Designing a minibinder against an Anaplasma Ttg2 family protein

How do you fit a small helical protein to a surface that is part greasy and part polar? That is the problem at this site on a toluene tolerance protein of the Ttg2 family from Anaplasma. Aliphatic and aromatic side chains lie among hydroxyls, amides and charges, so a binder has to cover the nonpolar surface without leaving polar groups buried and unpaired.

Here is the target, which may be a single domain of the protein: MVEMFWKCRKTFCRVVTLSLFMFVAFSNASHACEQQYRHICQFVEELKTRVRVIVLEDKAVRESLGQAVQEVLDFPRLSKFAMGQYWKDADMRQRDEFQDVYSQYIKKVYVTQLKEFAHHGMKILSVRELGEGKYAVRVRLTHPEHRDDFIVLEFHIVEASTLKISDIRINNSLSISVNQRTMVNEVIQKYGIDGAISHFRR

And here is our starting binder, 71 residues long: MTIEEQVRAAFAELERKAEEKAERVGSISVLIVFGFFAHHLRYELENNLEDPGMLEIVLAGVKRLIAEAEQ

In silico complex, binder last:
Amino acid sequence: MVEMFWKCRKTFCRVVTLSLFMFVAFSNASHACEQQYRHICQFVEELKTRVRVIVLEDKAVRESLGQAVQEVLDFPRLSKFAMGQYWKDADMRQRDEFQDVYSQYIKKVYVTQLKEFAHHGMKILSVRELGEGKYAVRVRLTHPEHRDDFIVLEFHIVEASTLKISDIRINNSLSISVNQRTMVNEVIQKYGIDGAISHFRR
Amino acid sequence: MTIEEQVRAAFAELERKAEEKAERVGSISVLIVFGFFAHHLRYELENNLEDPGMLEIVLAGVKRLIAEAEQ
Repeated sequence: MVEMFWKCRKTFCRVVTLSLFMFVAFSNASHACEQQYRHICQFVEELKTRVRVIVLEDKAVRESLGQAVQEVLDFPRLSKFAMGQYWKDADMRQRDEFQDVYSQYIKKVYVTQLKEFAHHGMKILSVRELGEGKYAVRVRLTHPEHRDDFIVLEFHIVEASTLKISDIRINNSLSISVNQRTMVNEVIQKYGIDGAISHFRR
Repeated sequence: MTIEEQVRAAFAELERKAEEKAERVGSISVLIVFGFFAHHLRYELENNLEDPGMLEIVLAGVKRLIAEAEQ
């Protein structure tokens, strides 16, 4: 129940002030998505809805999820990050080819797993600025059949001309982008940049 | 023990550790999350059985996830 009216007397103002304080504090804690973060939260909510609708209603689930992933992941940033220390050694052709094959690899490997989360409930817990158009959005995913069971994920989002996901983290230590960089760098170290391109093309 | 056998044993250990963590946390969704992060490594195992160098990379990746599950 939202109190929209303000009434004040000296003693009553103390009670109303506490209520206003609780309302402001409650609003800030309950409405992490208000004002400057509304568009960030909307991006996450729309993505969740899009994934759910595709899984429940689309005739070409794999293709449609792949398109969603292509649109919301920052593949230029992800591929550069994945190459890590070897980025500077790659020429422009190798960089372009790696981005292409790596994006197809990520879609091929991870699209099927998105289906498993389509039925989870999602609640945005907080939005945090990481600086310069970067955000961390913490969400709770609740198991559809065990409603006391949940996980907390953290989406890292970059805002440029559009919003893109740059990482997903669990427990502050599991990061898709870091795990991918570690593997990609090991592949490049063992097989060279062109060998890595051939590996991920398969 | 072959490198492939070591990798498969590491996946079995990861599953066990993730189950222990799910019980400690009280959330079966922990298993789904570790499955998500291990999935690309299982994909690499199944598609690179004749490449010991790639299997060593997979083994290292699974061991990193085991360490994470132990926390």

All the structures are computed, and each statement about binding is a prediction from a modeled interface, with no measurement behind it.

As we go, residues numbered above 100 belong to the target. The binder's second helix lays Val33, Phe36 and Phe37 against a nonpolar patch that includes Ile170 and Ile176, then continues past Tyr105 and Tyr110. Its third helix meets the charges of Glu186 and Lys190. A script chooses the substitutions, and each candidate is built from and compared with the best design so far, which we call the reference.

1. R64L/E68L is predicted to destabilize the complex severely. In the binder's third helix, Arg64 forms a salt bridge with Glu186 and rests on Thr182, while Glu68 hydrogen-bonds to Ser173 and lies against Leu174. Leu64 finds no lasting partner, and Leu68 only grazes Leu174. The candidate seems to give up polar pairings for almost no packing, although we cannot divide the cost between the substitutions. The starting design remains the reference.

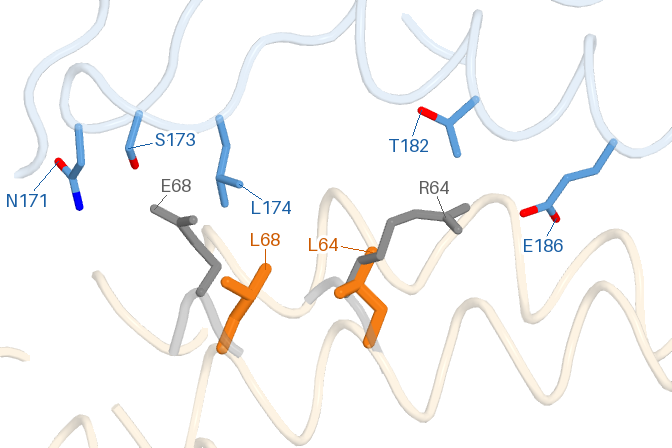
R64L/E68L near target Ser173, Leu174, Thr182 and Glu186, with old side chains in gray, new ones in orange and target residues in blue. In every panel, a dashed line is a polar contact in that particular model; the description keeps to bonds found in a majority of the models.

2. With E68N, predicted stability is essentially unchanged. The shorter, neutral asparagine loses the hydrogen bond to Ser173 and just brushes Leu174. That bond therefore looks dispensable, which turns suspicion for the previous result toward the loss of Arg64. We keep Glu68.

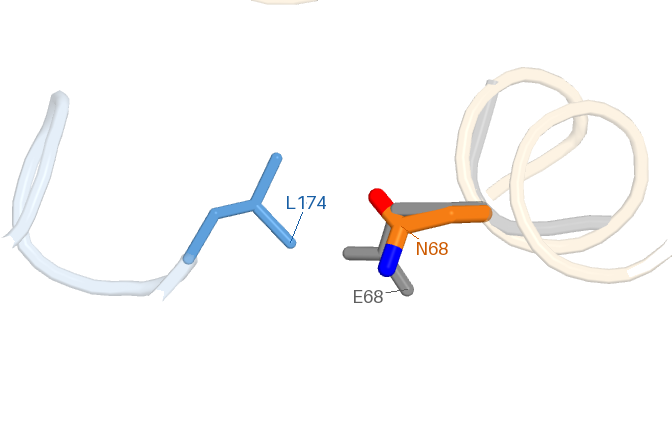
E68N beside target Leu174, with the old binder superimposed on the new pose.

3. F37M/H40L is predicted to destabilize the complex. Both positions sit in the second helix, where Phe37 covers Ile170, Leu174 and Ile176, and His40 hydrogen-bonds to Tyr110 and lies against Met183. Met37 touches Asn179 instead of the nonpolar patch, and Leu40, whose side chain cannot hydrogen-bond, settles against Val109. Either change could be responsible, and neither is kept.

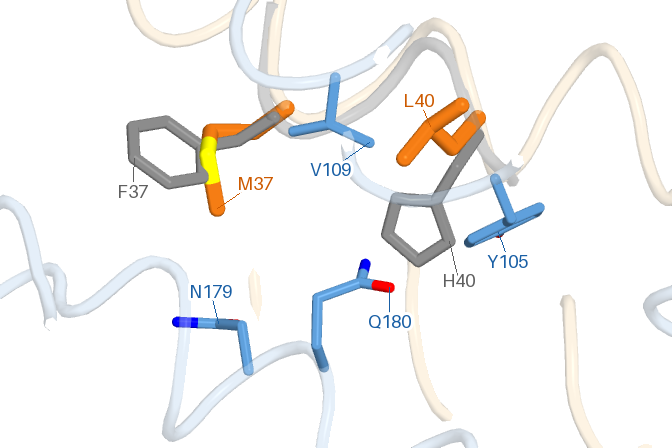
F37M/H40L among target Tyr105, Val109, Asn179 and Gln180, with the old binder superimposed on the new pose.

4. The prediction for G26E is a complex about as stable as the reference. Gly26, in the loop before the second helix, only skims Asp149, and the glutamate makes no persistent target contact. Nearby, the binder's Ser29 gains a hydrogen bond to Asp149, while His39 loses some packing. With no net benefit, the glycine stays.

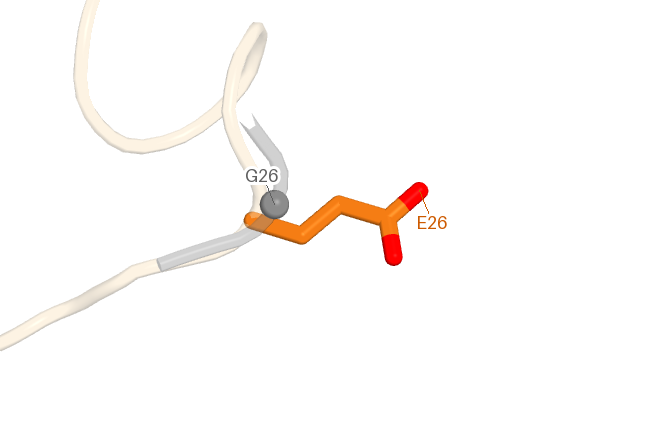
G26E, with no target residue near enough to be drawn.

5. E44S, on its own, is predicted to destabilize the complex. From the second helix, Glu44 reaches out to hydrogen-bond with Tyr105 and His199, and it also leans on the tyrosine. Serine holds neither partner. A carboxylate on a long side chain suits these hydrogen-bond donors, and serine is probably too short to do the same job. Glu44 is retained.

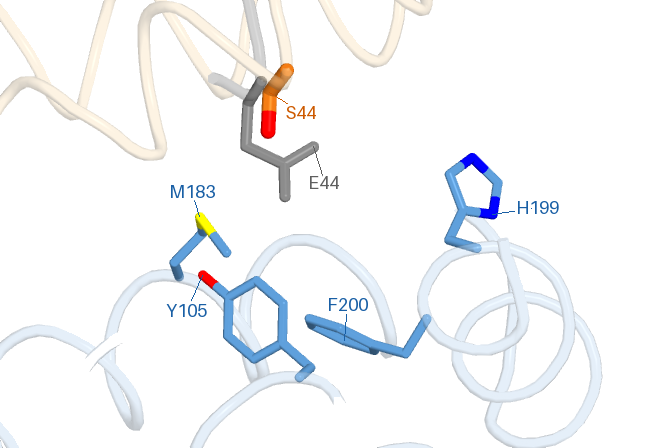
E44S near target Tyr105, Met183, His199 and Phe200.

6. E68S is predicted neither to stabilize nor to destabilize the complex. Like asparagine, serine drops the bond to Ser173 and keeps only a glancing contact with Leu174. So the same exchange of glutamate for serine is costly at position 44 and harmless near the end of the third helix. The reference stands.

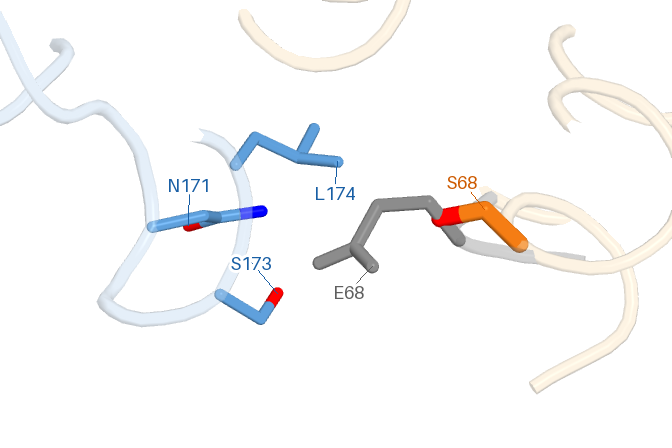
E68S near target Asn171, Ser173 and Leu174.

7. For F36Y/E68D, the model predicts a destabilized complex. Phe36, in the second helix, nestles among Tyr110, Gln113, Phe117 and Ile176. Tyrosine keeps Gln113 and Phe117 but trades the others for Ile170, and Asp68 falls out of contact. Since position 68 has tolerated shorter side chains, the tyrosine is the likelier cause, perhaps because its hydroxyl fits poorly in a largely nonpolar pocket. That remains an inference, and both substitutions are discarded.

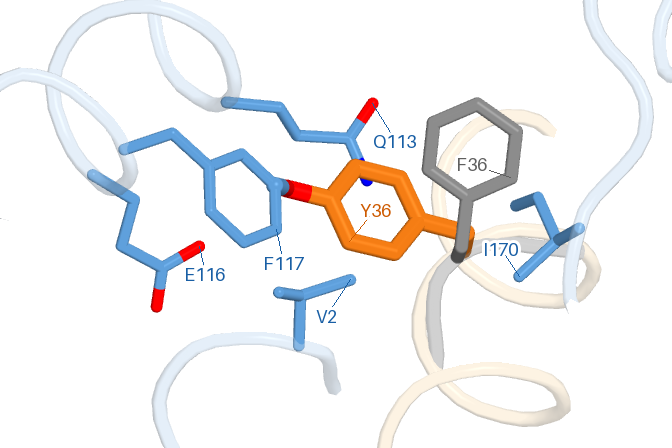
F36Y near target Gln113, Glu116, Phe117 and Ile170, with the old binder superimposed on the new pose.

8. I32F/L45F is predicted to stabilize the complex. Ile32, early in the second helix, lies against Phe117, whereas the larger Phe32 meets His143. Position 45, further along that helix, has no steady target contact as either leucine or phenylalanine. Elsewhere in the binder, Ser29 gains a hydrogen bond to Asp149, His40 gains one to Gln180, and Met54 packs against Tyr191. The helices may be seated a little differently, but we cannot credit either substitution alone. Both are carried into the new reference.

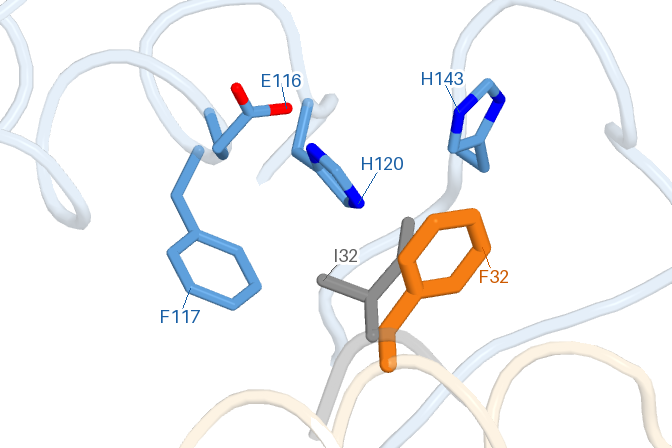
I32F near target Glu116, Phe117, His120 and His143.

9. F37L leaves predicted stability about where it was. In this reference, Phe37 spreads over Ile170, Leu174, Ser175, Ile176 and Asn179. Leucine gives up that packing and shows only a backbone hydrogen bond to Asn179, while the binder's His40 lets go of Gln180. The contacts do not explain why so much can be lost so cheaply. Phe37 stays.

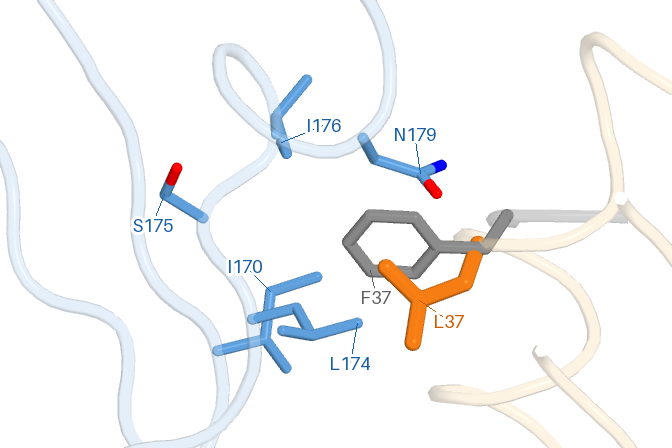
F37L among target Ile170, Leu174, Ser175, Ile176 and Asn179.

10. F36H/E56A is expected to destabilize the complex. His36 keeps Tyr110 and Gln113 and adds hydrogen bonding to the glutamine, but its smaller, more polar ring loses Phe117 and Ile176. In the third helix, Ala56 cannot replace the salt bridge from Glu56 to Lys190. The new hydrogen bonding apparently fails to cover the combined losses, and the reference is unchanged.

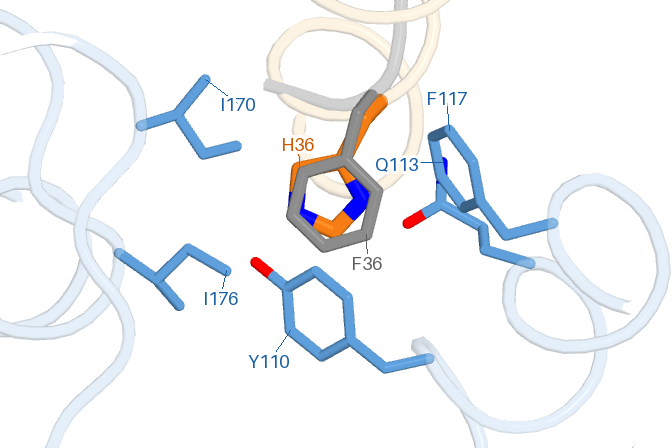
F36H among target Tyr110, Gln113, Phe117, Ile170 and Ile176.

11. D51I is predicted to destabilize the complex drastically. Asp51 sits in the loop between the second and third helices and hydrogen-bonds to Tyr191. With isoleucine there, the binder cannot be placed reliably on the target, so we have no new contacts to read. Isoleucine cannot accept that hydrogen bond, and its branched side chain might also disturb the loop that positions the helices. We keep the aspartate.

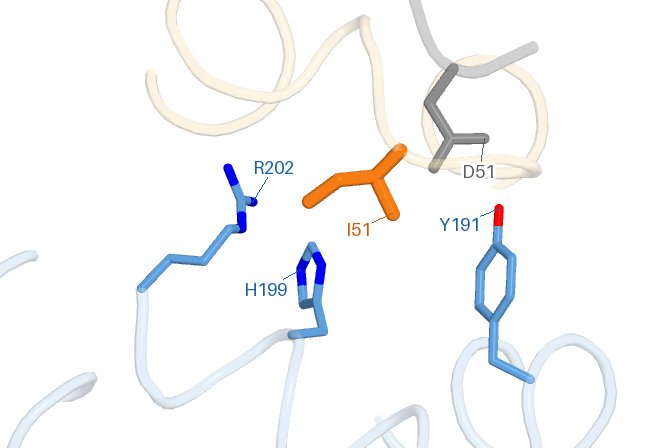
D51I near target Tyr191, His199 and Arg202, with the candidate superimposed on the earlier design's pose.

12. With F36H/N47Q, the prediction is destabilization. His36 again hydrogen-bonds to Gln113, this time keeping Ile176 while losing Tyr110 and Phe117. Gln47, at the end of the second helix, only brushes Arg202, just as asparagine does, and the neighboring Asn48 loses its hydrogen bond to that arginine. Every candidate that replaces Phe36 has fared worse, which suggests a preference for a nonpolar ring, though each carries another substitution too. This pair is set aside.

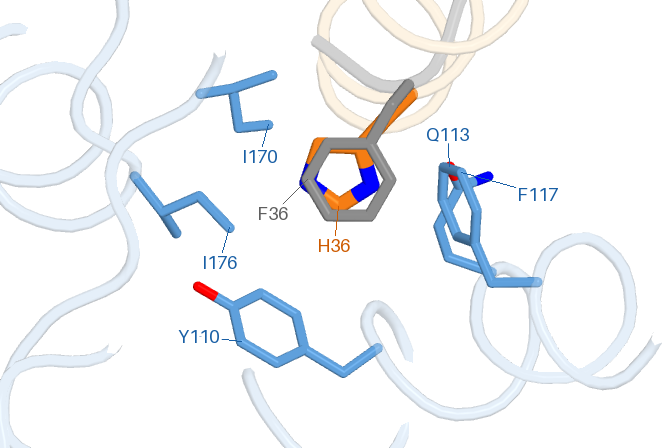
F36H in this candidate, surrounded by target Tyr110, Gln113, Phe117, Ile170 and Ile176.

13. F32N/V33I makes no appreciable difference to predicted stability. Asn32 leaves His143, hydrogen-bonds to Glu116 and touches Phe117. Ile33 keeps the valine's contacts with Ile151 and Ile170 and extends to Phe117. These gains may offset the loss of hydrogen bonds from the binder's Ser29, His40 and Asn48. An aromatic ring at position 32 thus seems optional, at least beside Ile33, but the reference stays as it is.

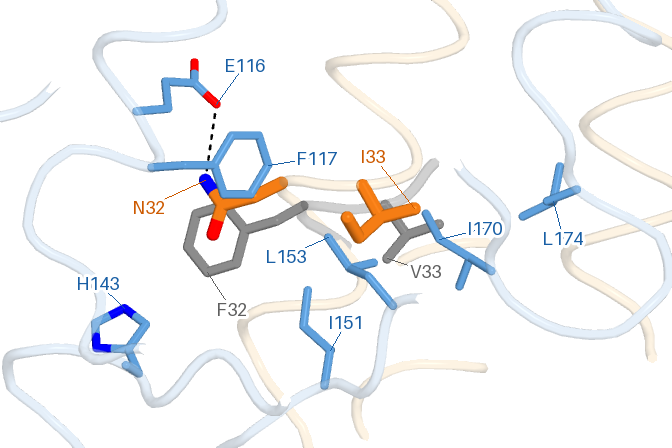
F32N/V33I near target Glu116, Phe117, His143, Ile151 and Ile170.

14. N47R, a single substitution, is predicted to stabilize the complex. Where Asn47 hardly reaches Arg202, arginine hydrogen-bonds to the backbone of both His199 and Arg202, and to the His199 side chain as well. Notice that this brings two positive charges close together. Arginine is long and rich in hydrogen-bond donors, a good match for backbone carbonyls, and those bonds presumably outweigh the repulsion. This candidate becomes the reference.

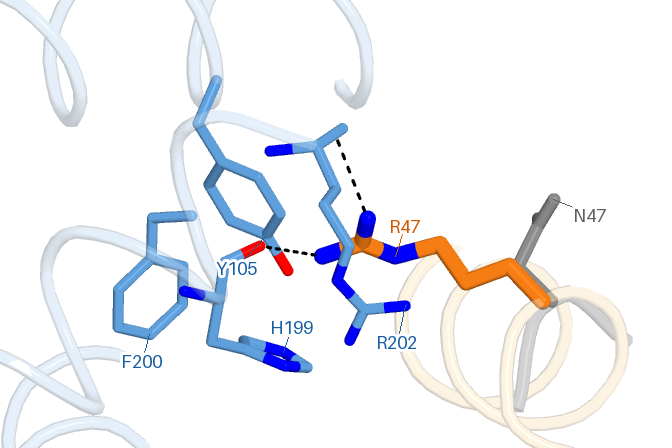
N47R near target Tyr105, His199, Phe200 and Arg202.

15. V33T/Y43L is predicted to destabilize the complex. Thr33 keeps Ile170 and hydrogen-bonds to Asn171, but loses Ile151. Further along the second helix, Tyr43 lies across Tyr105, Lys108 and Val109, and leucine holds none of them. The binder's His39 and His40 also lose their hydrogen bonds to the Val109 backbone and to Tyr110, respectively. Removing the broad ring may be the main cost, though a hydroxyl in the nonpolar patch could contribute. Neither substitution is adopted.

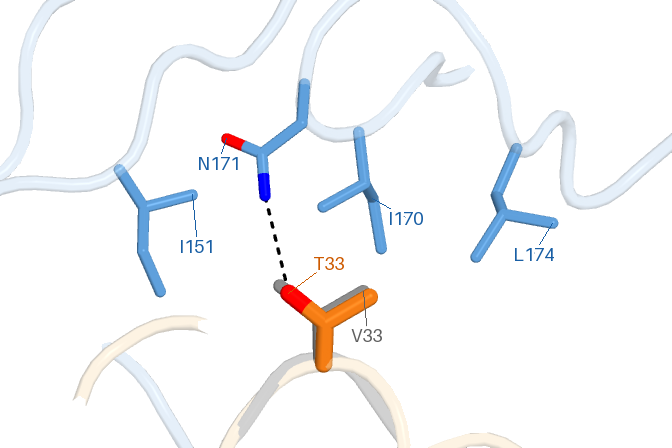
V33T near target Ile151, Ile170, Asn171 and Leu174.

16. For F37M, predicted stability holds roughly level. The flexible methionine preserves contact with Ile170, Leu174 and Asn179 while releasing Ser175 and Ile176. This points to H40L as the likelier problem in candidate 3, although the reference has changed since then. Yet His40 loses its hydrogen bonds to Tyr105 and Tyr110 here without an evident penalty, so those bonds alone cannot explain its apparent value. Phe37 is retained.

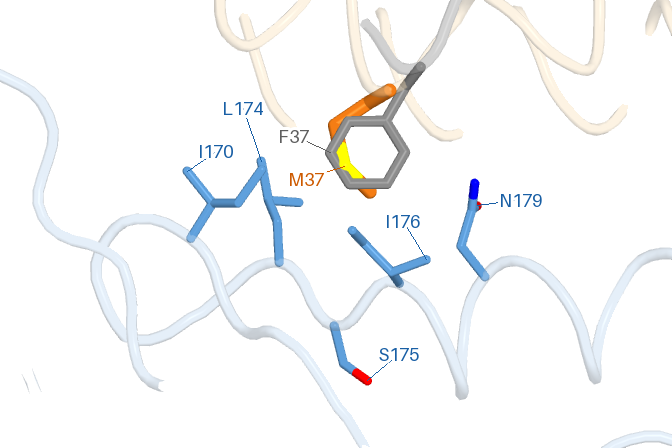
F37M among target Ile170, Leu174, Ser175, Ile176 and Asn179.

The best design overall is candidate 14, which carries I32F/L45F/N47R and is predicted to form a far more stable complex than the starting binder, with a confidently modeled interface. In this model, Phe32 rests against Ile151.

Its sequence is: MTIEEQVRAAFAELERKAEEKAERVGSISVLFVFGFFAHHLRYEFERNLEDPGMLEIVLAGVKRLIAEAEQ

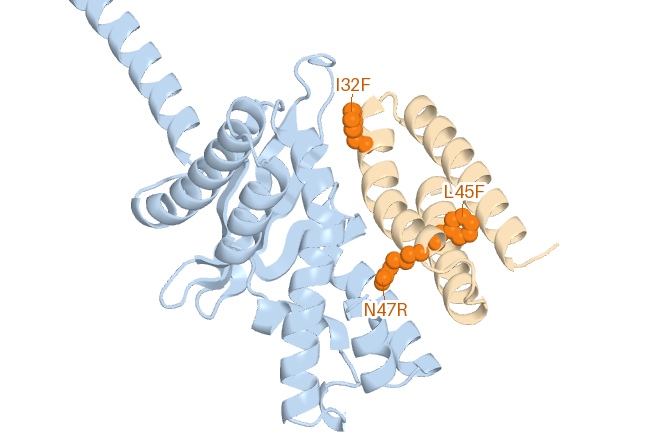
The whole final complex, with the target in pale blue, the binder in pale orange and the side chains that differ from the start as orange spheres.

So what does this target want from a binder? The predictions most directly favor well-placed polar groups: a glutamate at binder position 44 for Tyr105 and His199, an arginine at 47 for the backbone of His199 and Arg202, and an aspartate at 51 beside Tyr191. On the less certain evidence of paired substitutions, they also favor phenylalanine at 36, histidine at 40, tyrosine at 43, a branched nonpolar residue at 33, and an arginine at 64 to pair with Glu186. Phe32 and Phe45 are favored as a pair, and the salt bridge from Glu56 to Lys190 seems prudent to keep.

There is more freedom at 37, where leucine or methionine can stand in for phenylalanine, at 68, which accepts asparagine or serine, and at 26, which accepts glutamate. What the predictions warn against is shortening Glu44, making the ring at 36 more polar, and exchanging the charged residues at 51 and probably 64 for greasy ones.